# Side-chain swaps in an antibody Fv modelled against Gsl2998

The target was the Gsl2998 protein from Cyanophyceae.

Target sequence: MATIHFEAEGTTAYVMDGTILRDAMLEKRIDLYKGMAKVLNCGGVGQCGTCIVDILSGIEHCSERTPVEDQKLRKKPATYRLACQTLVNGEVRVRSKP

Starting Fv, with heavy (H:) and light (L:) chains each numbered sequentially: VH: QVQLQESGAELVRPGASVKLSCKASGYDITLYSMNWVKQRPGQGLEWIGNILPLLGRINYNQKFKDKATLTVDKSSNTAYIQLSSPTSEDSAVYYCTRDEEEGWYWGQGTTLTVSA VL: DIQLTQSPALMSASPGEKVTMTCSASSSLFQVYWYQQKPRSSPKPWIYLTDKLASGVPARFSGSGSGTSYSLTISSMEAEDAATYYCQQDSSYYTTFGGGTKLELK

Predicted starting complex, target first:
Amino acid sequence: MATIHFEAEGTTAYVMDGTILRDAMLEKRIDLYKGMAKVLNCGGVGQCGTCIVDILSGIEHCSERTPVEDQKLRKKPATYRLACQTLVNGEVRVRSKP
Amino acid sequence: QVQLQESGAELVRPGASVKLSCKASGYDITLYSMNWVKQRPGQGLEWIGNILPLLGRINYNQKFKDKATLTVDKSSNTAYIQLSSPTSEDSAVYYCTRDEEEGWYWGQGTTLTVSA
Amino acid sequence: DIQLTQSPALMSASPGEKVTMTCSASSSLFQVYWYQQKPRSSPKPWIYLTDKLASGVPARFSGSGSGTSYSLTISSMEAEDAATYYCQQDSSYYTTFGGGTKLELK
């Protein structure tokens, strides 16, 4: 069982271990995309780099960063993830659109 | 403001292990990759490796994997490069760098001289 | 590993001349970075993402290229442009620099 705390929204998702973070956020209707990215995104395959979140706590409960994430987020803090590339396996606290 | 302050010039004997430091200010050093670069007098730039402490990642250029050891001390916000068994070929300026939007931000460099 | 070859290793130009130097990669790249280094100074960001000028870089500089061939151009040489220029490829796992092009004022 994974527990995902959405810092800005003040809500919590309870999902199965291995749940894709983007999917949990969409189910909770968390706004994933800034500006133009709301209409121009890759639909969760990681190529556009627009589903950015900040893992405020519980990064050890997230899957390892993928090569796509390493490329797209290399200028950002290591706590940043692409929600579409992140599997959650425990308790995490997340900030959307950091 | 991001700043990288490297340790002062060092003179060492061959074989005496040496540890150079790079103190970061303006950000948490554990959240970003720190690179190290070697430049011998009058020569080009050689990438030694990088370290991303939060994720436990260290990458080395194969040329340096048996020469250099990269570490970070979070409490002092300082990165280190340790050079084992130095020889005259290790005499160079050593830079620490951080990735930023317009390319790498470079420290001022530390001159290491390995004397006979 | 990706090797970067810069040409020429050394060149001179008079004020007002157009300068072009090249960076060739052993395999295809997405982009390159360029750094300017003057004696006793750290390299400075100069051109990023192949063709974008870093802050403070004069408009007479430009970058271009794709695949395995990249270049840095100065439309009209000025005295302060004398320096060594390095190209760089940078993945998150491995970085390579070219050997540098030393540009001297003639």

All structures and binding effects described here were predicted by computation, and none was measured in a laboratory.

## The light-chain loops

Under L:Q31E and L:S91G, the first trial, the interface was predicted to become stronger. In CDR-L1, L:Gln31 had made no lasting contact, whereas L:Glu31 formed a salt bridge with target Arg74. In CDR-L3, glycine gave up the faint touch of L:Ser91 on that arginine. Elsewhere, H:Glu101 began to pack against target Lys75. The new charge pair was the likeliest benefit, although neither swap was tested alone. Both were carried forward in the parent sequence, the best design so far.

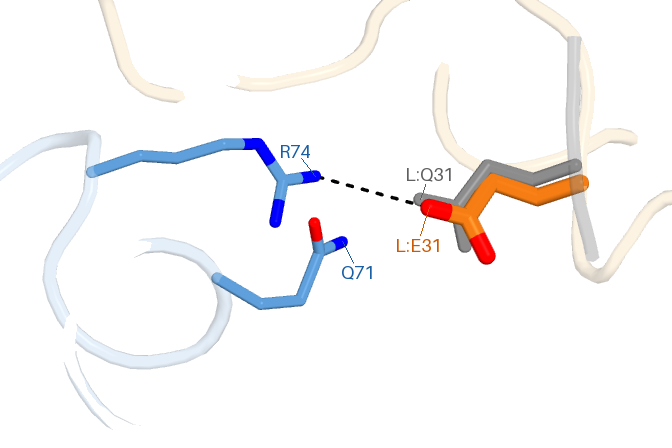
L:Q31E beside target Gln71 and Arg74, with the old side chain in gray, the new one in orange and target residues in blue. In every panel, a dashed line is a polar contact in that particular model; a bond that most other predictions lack is treated as absent in the text.

## The heavy-chain loops along target Lys75 to Ala78

Predicted binding after H:L31P and H:L54G was far worse than that of the parent sequence, which was retained. H:Leu31 in CDR-H1 had shared a backbone hydrogen bond with target Ala78, and H:Leu54 in CDR-H2 had packed against the same alanine. The variant could not be placed reliably. Proline constrains the backbone and glycine offers no side chain for packing, so either could have been responsible.

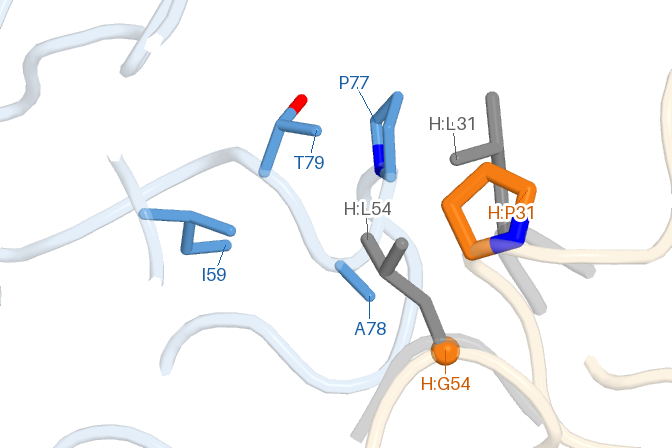
H:L31P and H:L54G laid onto the parent's pose, with target Ile59, Pro77, Ala78 and Thr79.

The variant with H:L31N and H:L52V showed a large loss in predicted affinity and was dropped. Its position on the target was also uncertain. Asparagine made the residue hydrogen-bonded to target Ala78 polar, while valine shortened a CDR-H2 side chain that had rested on that alanine. Together they may have thinned the nonpolar surroundings of this contact.

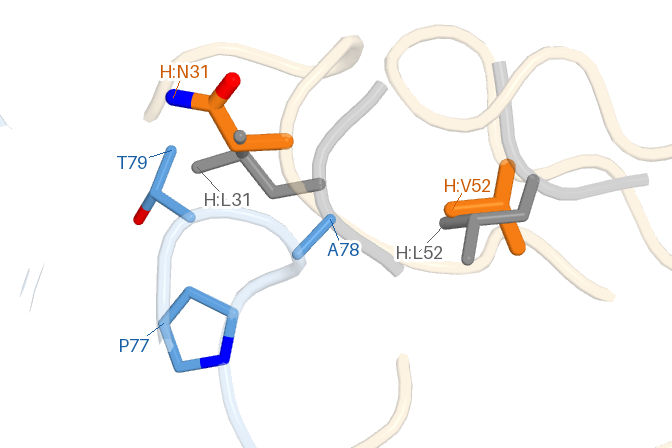
H:L31N and H:L52V near target Pro77, Ala78 and Thr79.

Under H:L31I alone, the modelled interface became weaker. Isoleucine kept the backbone bond to target Ala78 and added packing on Pro77. However, H:Tyr32 lost its packing on target Lys76, and H:Arg57 and H:Glu100 lost hydrogen bonds involving target Arg65 and Lys75, respectively. The different side-chain shape may have shifted the fit of the surrounding loops, so leucine stayed.

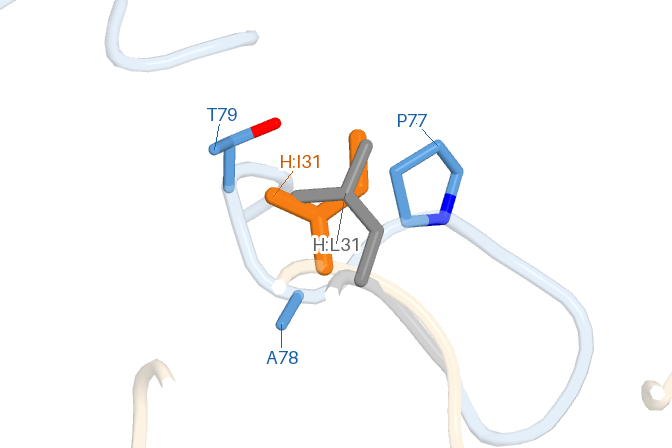
H:L31I beside target Pro77, Ala78 and Thr79.

Computed binding after H:E100T and H:E101Q was worse than that of the parent sequence, and the pair was set aside. In CDR-H3, H:Glu100 had made a backbone hydrogen bond to target Lys75, and H:Glu101 had packed against it. Both replacements merely grazed that lysine, with the glutamine also brushing Lys76. Losing the hydrogen bond, or the negative charge beside these lysines, could have explained the decline.

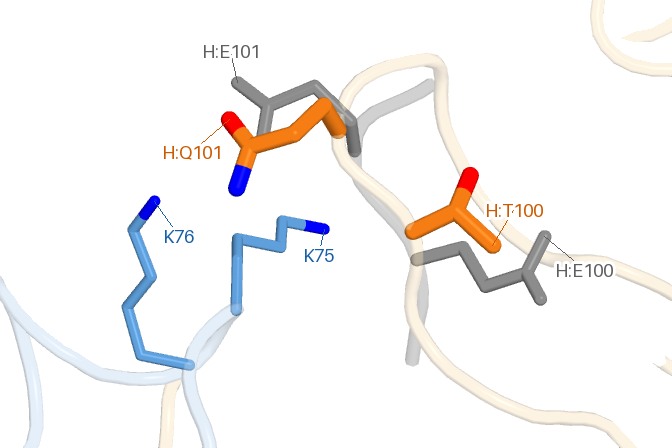
H:E100T and H:E101Q with target Lys75 and Lys76.

Variant H:Y32I, evaluated against the target, gave a predicted loss in affinity and was not kept. In CDR-H1, H:Tyr32 had lain against target Lys76 and Pro77, both of which isoleucine only skimmed. Hydrophobicity alone was apparently insufficient, since a broad ring can cover a proline and a lysine's carbon chain more fully.

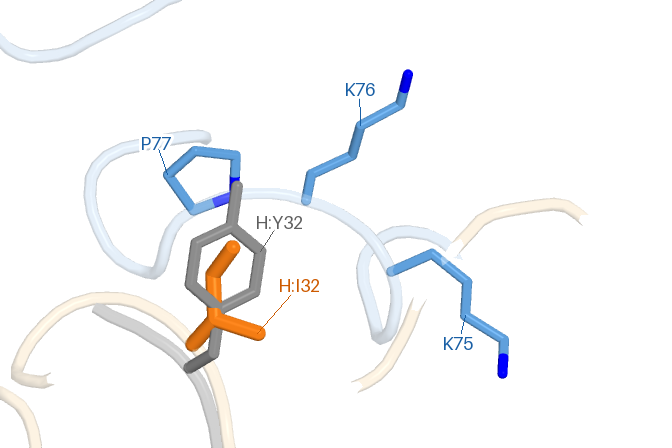
H:Y32I facing target Lys75, Lys76 and Pro77.

## CDR-L3 and the heavy-chain contacts from target Arg65 to Ala78

Under L:S92R, the interface was predicted to become much weaker, and the swap was discarded. L:Ser92 in CDR-L3 had packed on target Asp70 and hydrogen-bonded to its backbone. With arginine, no dependable binding arrangement emerged. Although an aspartate might seem to invite a positive partner, target Arg74 also lay nearby and may have repelled it.

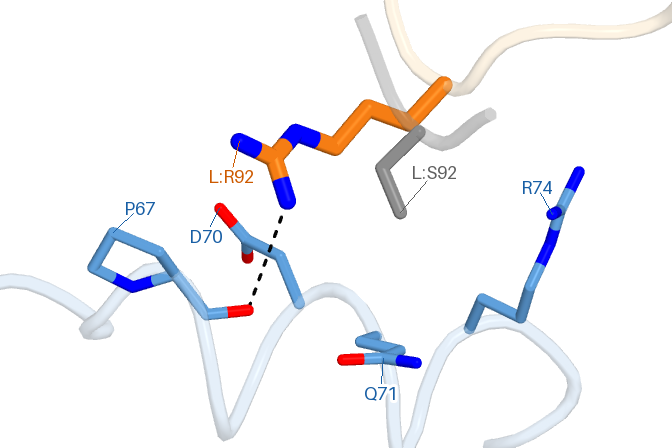
L:S92R among target Pro67, Asp70, Gln71 and Arg74.

Modelled binding after H:L52R was poorer than that of the parent sequence. The leucine's packing on target Ala78 gave way to a hydrogen bond with the backbone of Lys76, and the new positive charge sat close to target Arg65. That bond probably did not compensate for the repulsion and lost packing, and leucine remained.

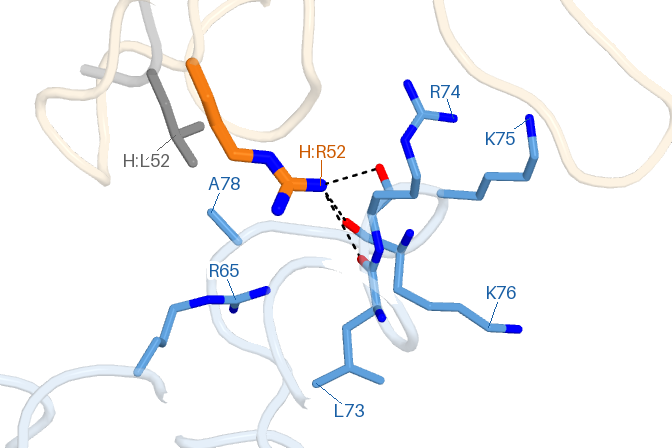
H:L52R with target Arg65, Lys76 and Ala78 among the surrounding residues.

Variant H:Y32K showed a loss in computed affinity and was not adopted. Lysine still packed on target Pro77 and gained a hydrogen bond to the Lys75 backbone, but it no longer covered Lys76. The hydrogen bonds of H:Arg57 to target Arg65 and of H:Glu100 to Lys75 also disappeared. A flexible, positive chain seemed a poor substitute for the ring beside two lysines.

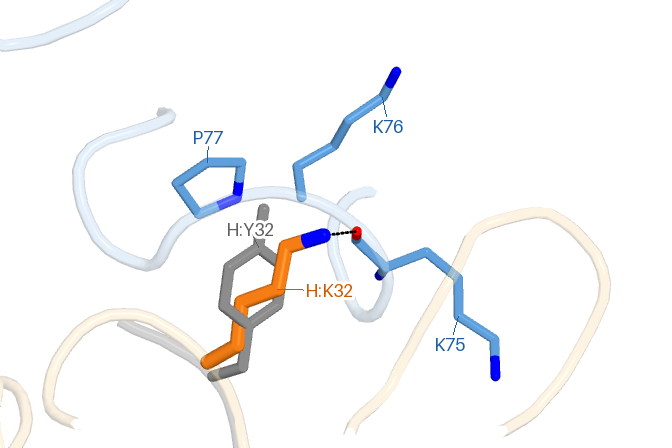
H:Y32K next to target Lys75, Lys76 and Pro77.

Under H:E100A and L:G91A, the predicted interface became stronger, and this variant became the parent sequence. H:Ala100 preserved the backbone hydrogen bond to target Lys75, so that contact did not need the glutamate side chain. L:Ala91 lightly touched target Gln71 and Arg74, where glycine had made no stable contact. Its neighbour L:Ser92 exchanged the bond to the target Asp70 backbone for a backbone hydrogen bond to Gln71. The loops may have settled more favorably, but neither alanine could be credited separately.

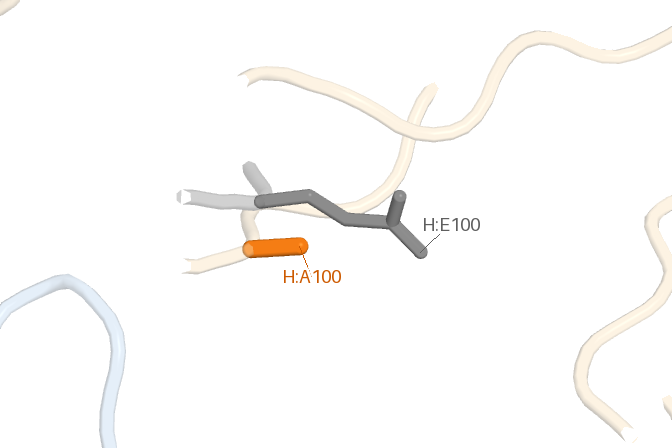
H:E100A, with no target residue close enough to be drawn.

Predicted binding after H:Y32H and H:R57L fell far below that of the new parent sequence, which stood. Histidine's smaller ring packed on target Pro77 but not Lys76. In CDR-H2, leucine abolished the salt bridge from H:Arg57 to target Asp70 and made no persistent contact. The H:Asp99 salt bridge and H:Ala100 hydrogen bond to target Lys75 were also lost, as was the L:Ser92 bond to Gln71, suggesting that the pair loosened the whole interface.

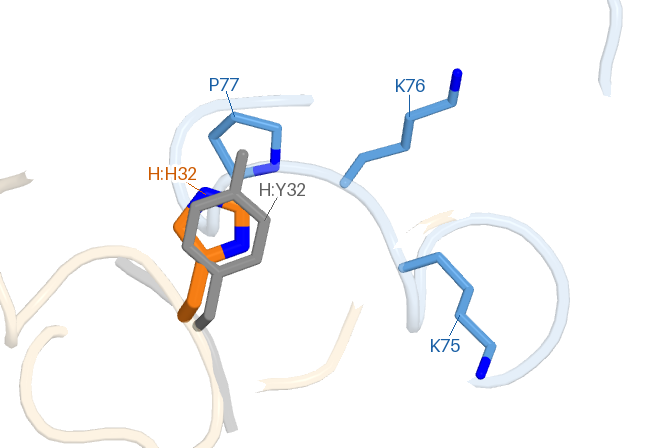
H:Y32H near target Lys75, Lys76 and Pro77.

Variant H:Y32Q suffered a large loss in predicted affinity and was rejected. Replacing the ring that covered target Lys76 and Pro77 with a flexible amide was enough to leave the binding orientation unresolved. This reinforced the inference that the site favored tyrosine's broad face.

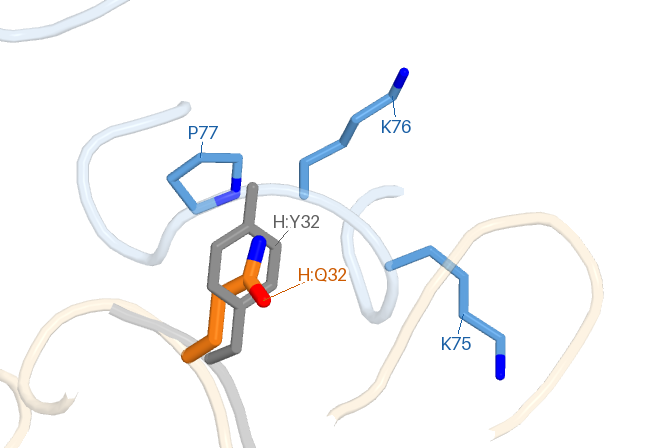
H:Y32Q alongside target Lys75, Lys76 and Pro77.

## The loops around target Arg65, Arg74 and Lys75

Under H:L55I and H:E101N, the computed interface became much weaker, and neither swap was retained. In the parent, H:Leu55 of CDR-H2 packed on target Arg65 and Ala78, while H:Glu101 packed on Lys75 and formed a salt bridge with Lys76. The variant yielded no trustworthy placement. Altered branching, loss of the charge pair, or both might have been the cause.

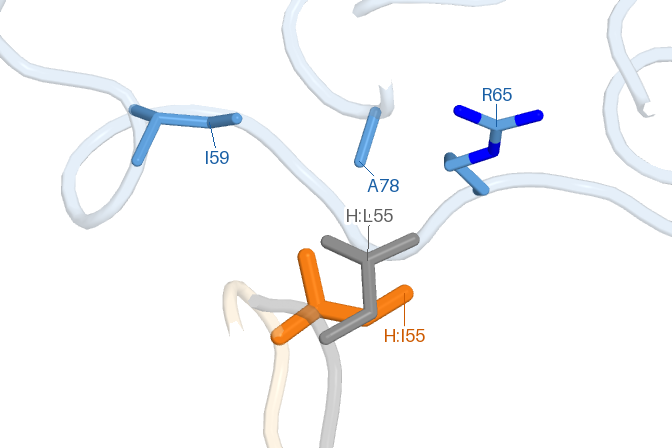
H:L55I with target Ile59, Arg65 and Ala78.

Modelled binding after H:D99R and L:Y33K was far worse than that of the parent sequence, and both were abandoned. H:Asp99 in CDR-H3 and L:Tyr33 in CDR-L1 had both packed against target Lys75, the aspartate also forming a salt bridge. No convincing complex was obtained, plausibly because two positive side chains now surrounded the site of a positive lysine.

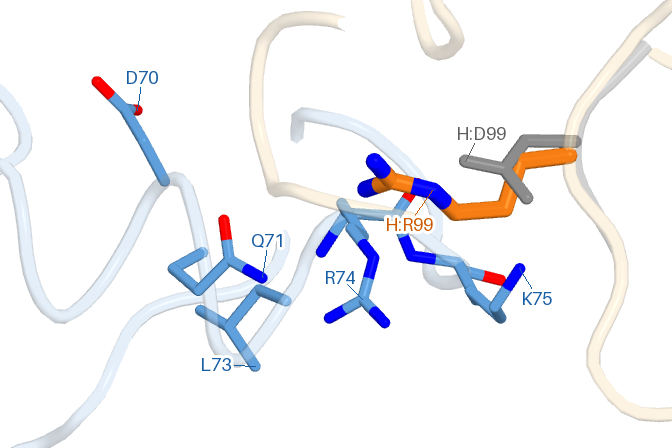
H:D99R laid onto the parent's pose, with target Asp70, Arg74 and Lys75 among the residues drawn.

Variant H:L55F gave a loss in predicted affinity, so leucine was kept. Phenylalanine maintained the packing on target Arg65 and Ala78 and additionally reached Ile59. The contacts did not explain the decline.

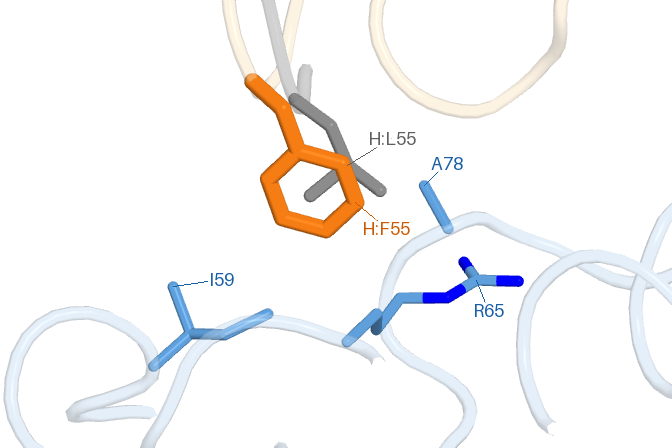
H:L55F against target Ile59, Arg65 and Ala78.

Under H:A100W, the interface was predicted to weaken, and alanine stayed. Tryptophan lost the backbone hydrogen bond to target Lys75 and made only glancing contact, while H:Asp99 ceased to pack on that lysine. As with the earlier variant carrying threonine here, the CDR-H3 backbone may have been displaced.

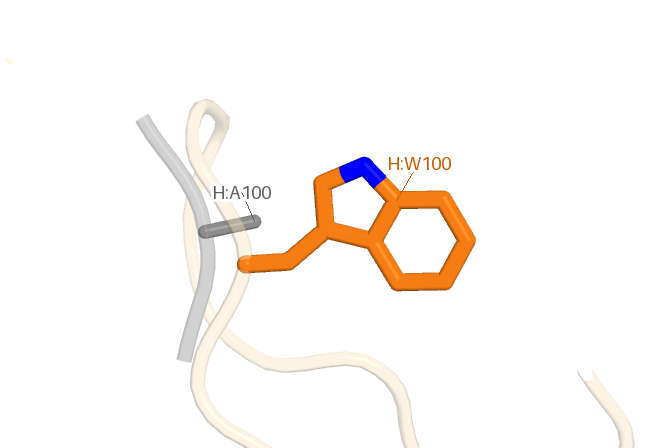
H:A100W, with no target residue near enough to appear.

Computed binding after H:Y32E and H:L52V was much poorer than that of the parent sequence, which was left unchanged. The swaps removed the ring on target Lys76 and Pro77 and shortened the leucine on Ala78, and the variant could not be positioned with confidence. Any attraction between glutamate and the nearby lysines apparently failed to offset the combined changes.

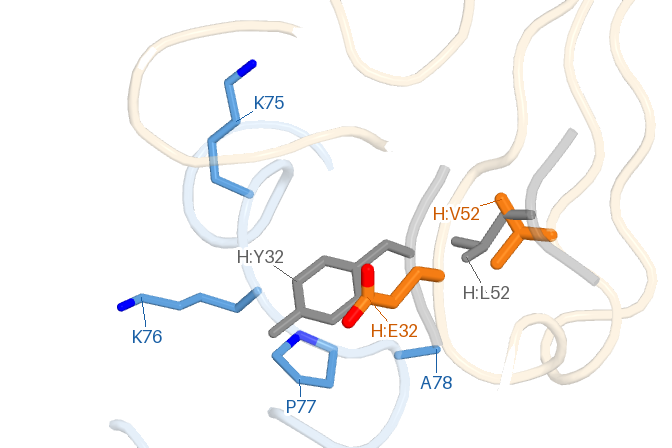
H:Y32E and H:L52V with target Lys75, Lys76, Pro77 and Ala78.

Variant L:S92F showed a gain in predicted affinity and was carried forward. Phenylalanine kept the serine's packing on target Asp70 and its backbone hydrogen bond to Gln71, and added packing on Arg74. Neighbouring L:Tyr93 also came to rest on target Pro67. An uncharged ring can lie along an arginine without repulsion, which suggested that charge, more than bulk, had troubled L:S92R.

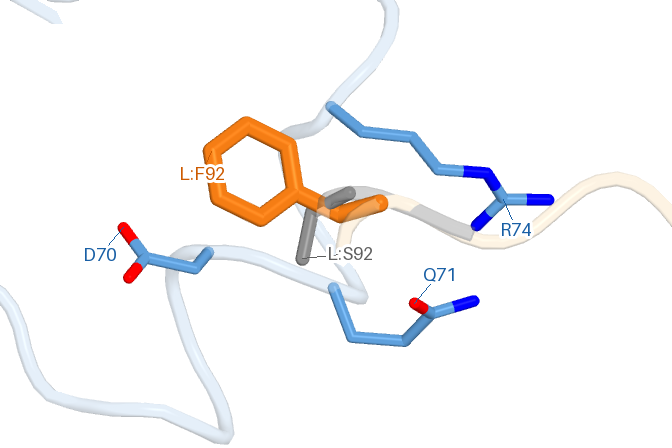
L:S92F beside target Asp70, Gln71 and Arg74.

## The whole interface

The best design carried H:E100A, L:Q31E, L:S91A (by way of glycine) and L:S92F. It was predicted to bind far better than the starting Fv, with moderate confidence in the modelled interface.

Final sequence: VH: QVQLQESGAELVRPGASVKLSCKASGYDITLYSMNWVKQRPGQGLEWIGNILPLLGRINYNQKFKDKATLTVDKSSNTAYIQLSSPTSEDSAVYYCTRDAEEGWYWGQGTTLTVSA VL: DIQLTQSPALMSASPGEKVTMTCSASSSLFEVYWYQQKPRSSPKPWIYLTDKLASGVPARFSGSGSGTSYSLTISSMEAEDAATYYCQQDAFYYTTFGGGTKLELK

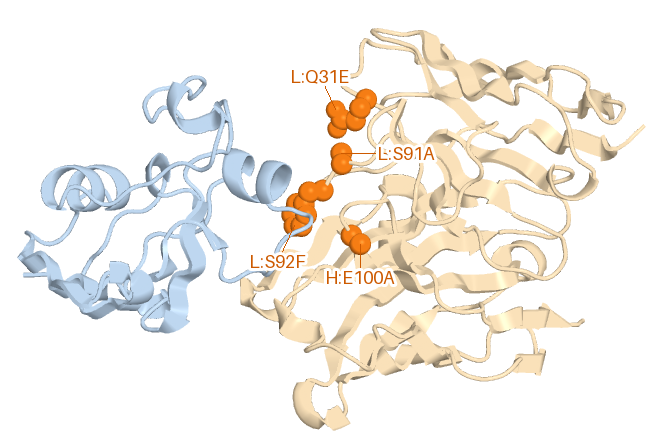
The final complex, with the target in pale blue, the binder in pale orange and side chains that differ from the start as orange spheres.

The predictions favored acidic partners for the target's basic loop: L:Glu31 for Arg74, L:Asp90 for Arg74 and Lys75, H:Asp99 for Lys75 and H:Glu101 for Lys76. H:Arg57 supplied the opposite charge for target Asp70. Aromatic rings provided packing, with H:Tyr32 on target Lys76 and Pro77, L:Tyr33 on Lys75, L:Phe92 on Asp70 and Arg74, and L:Tyr93 on Pro67 and Asp70. Leucines at H:31, H:52, H:54 and H:55 surrounded target Ala78, and alanine sufficed at H:100, where the backbone made the contact. Several of these preferences rested only on paired swaps or on contacts never varied.

The predictions disfavored new positive charges near target Arg65, Arg74 and the two lysines, every tested replacement of H:Tyr32, reshaping of the leucines, and tryptophan at H:100. Added contacts tended to help only when the existing network of salt bridges, backbone hydrogen bonds and packing largely survived.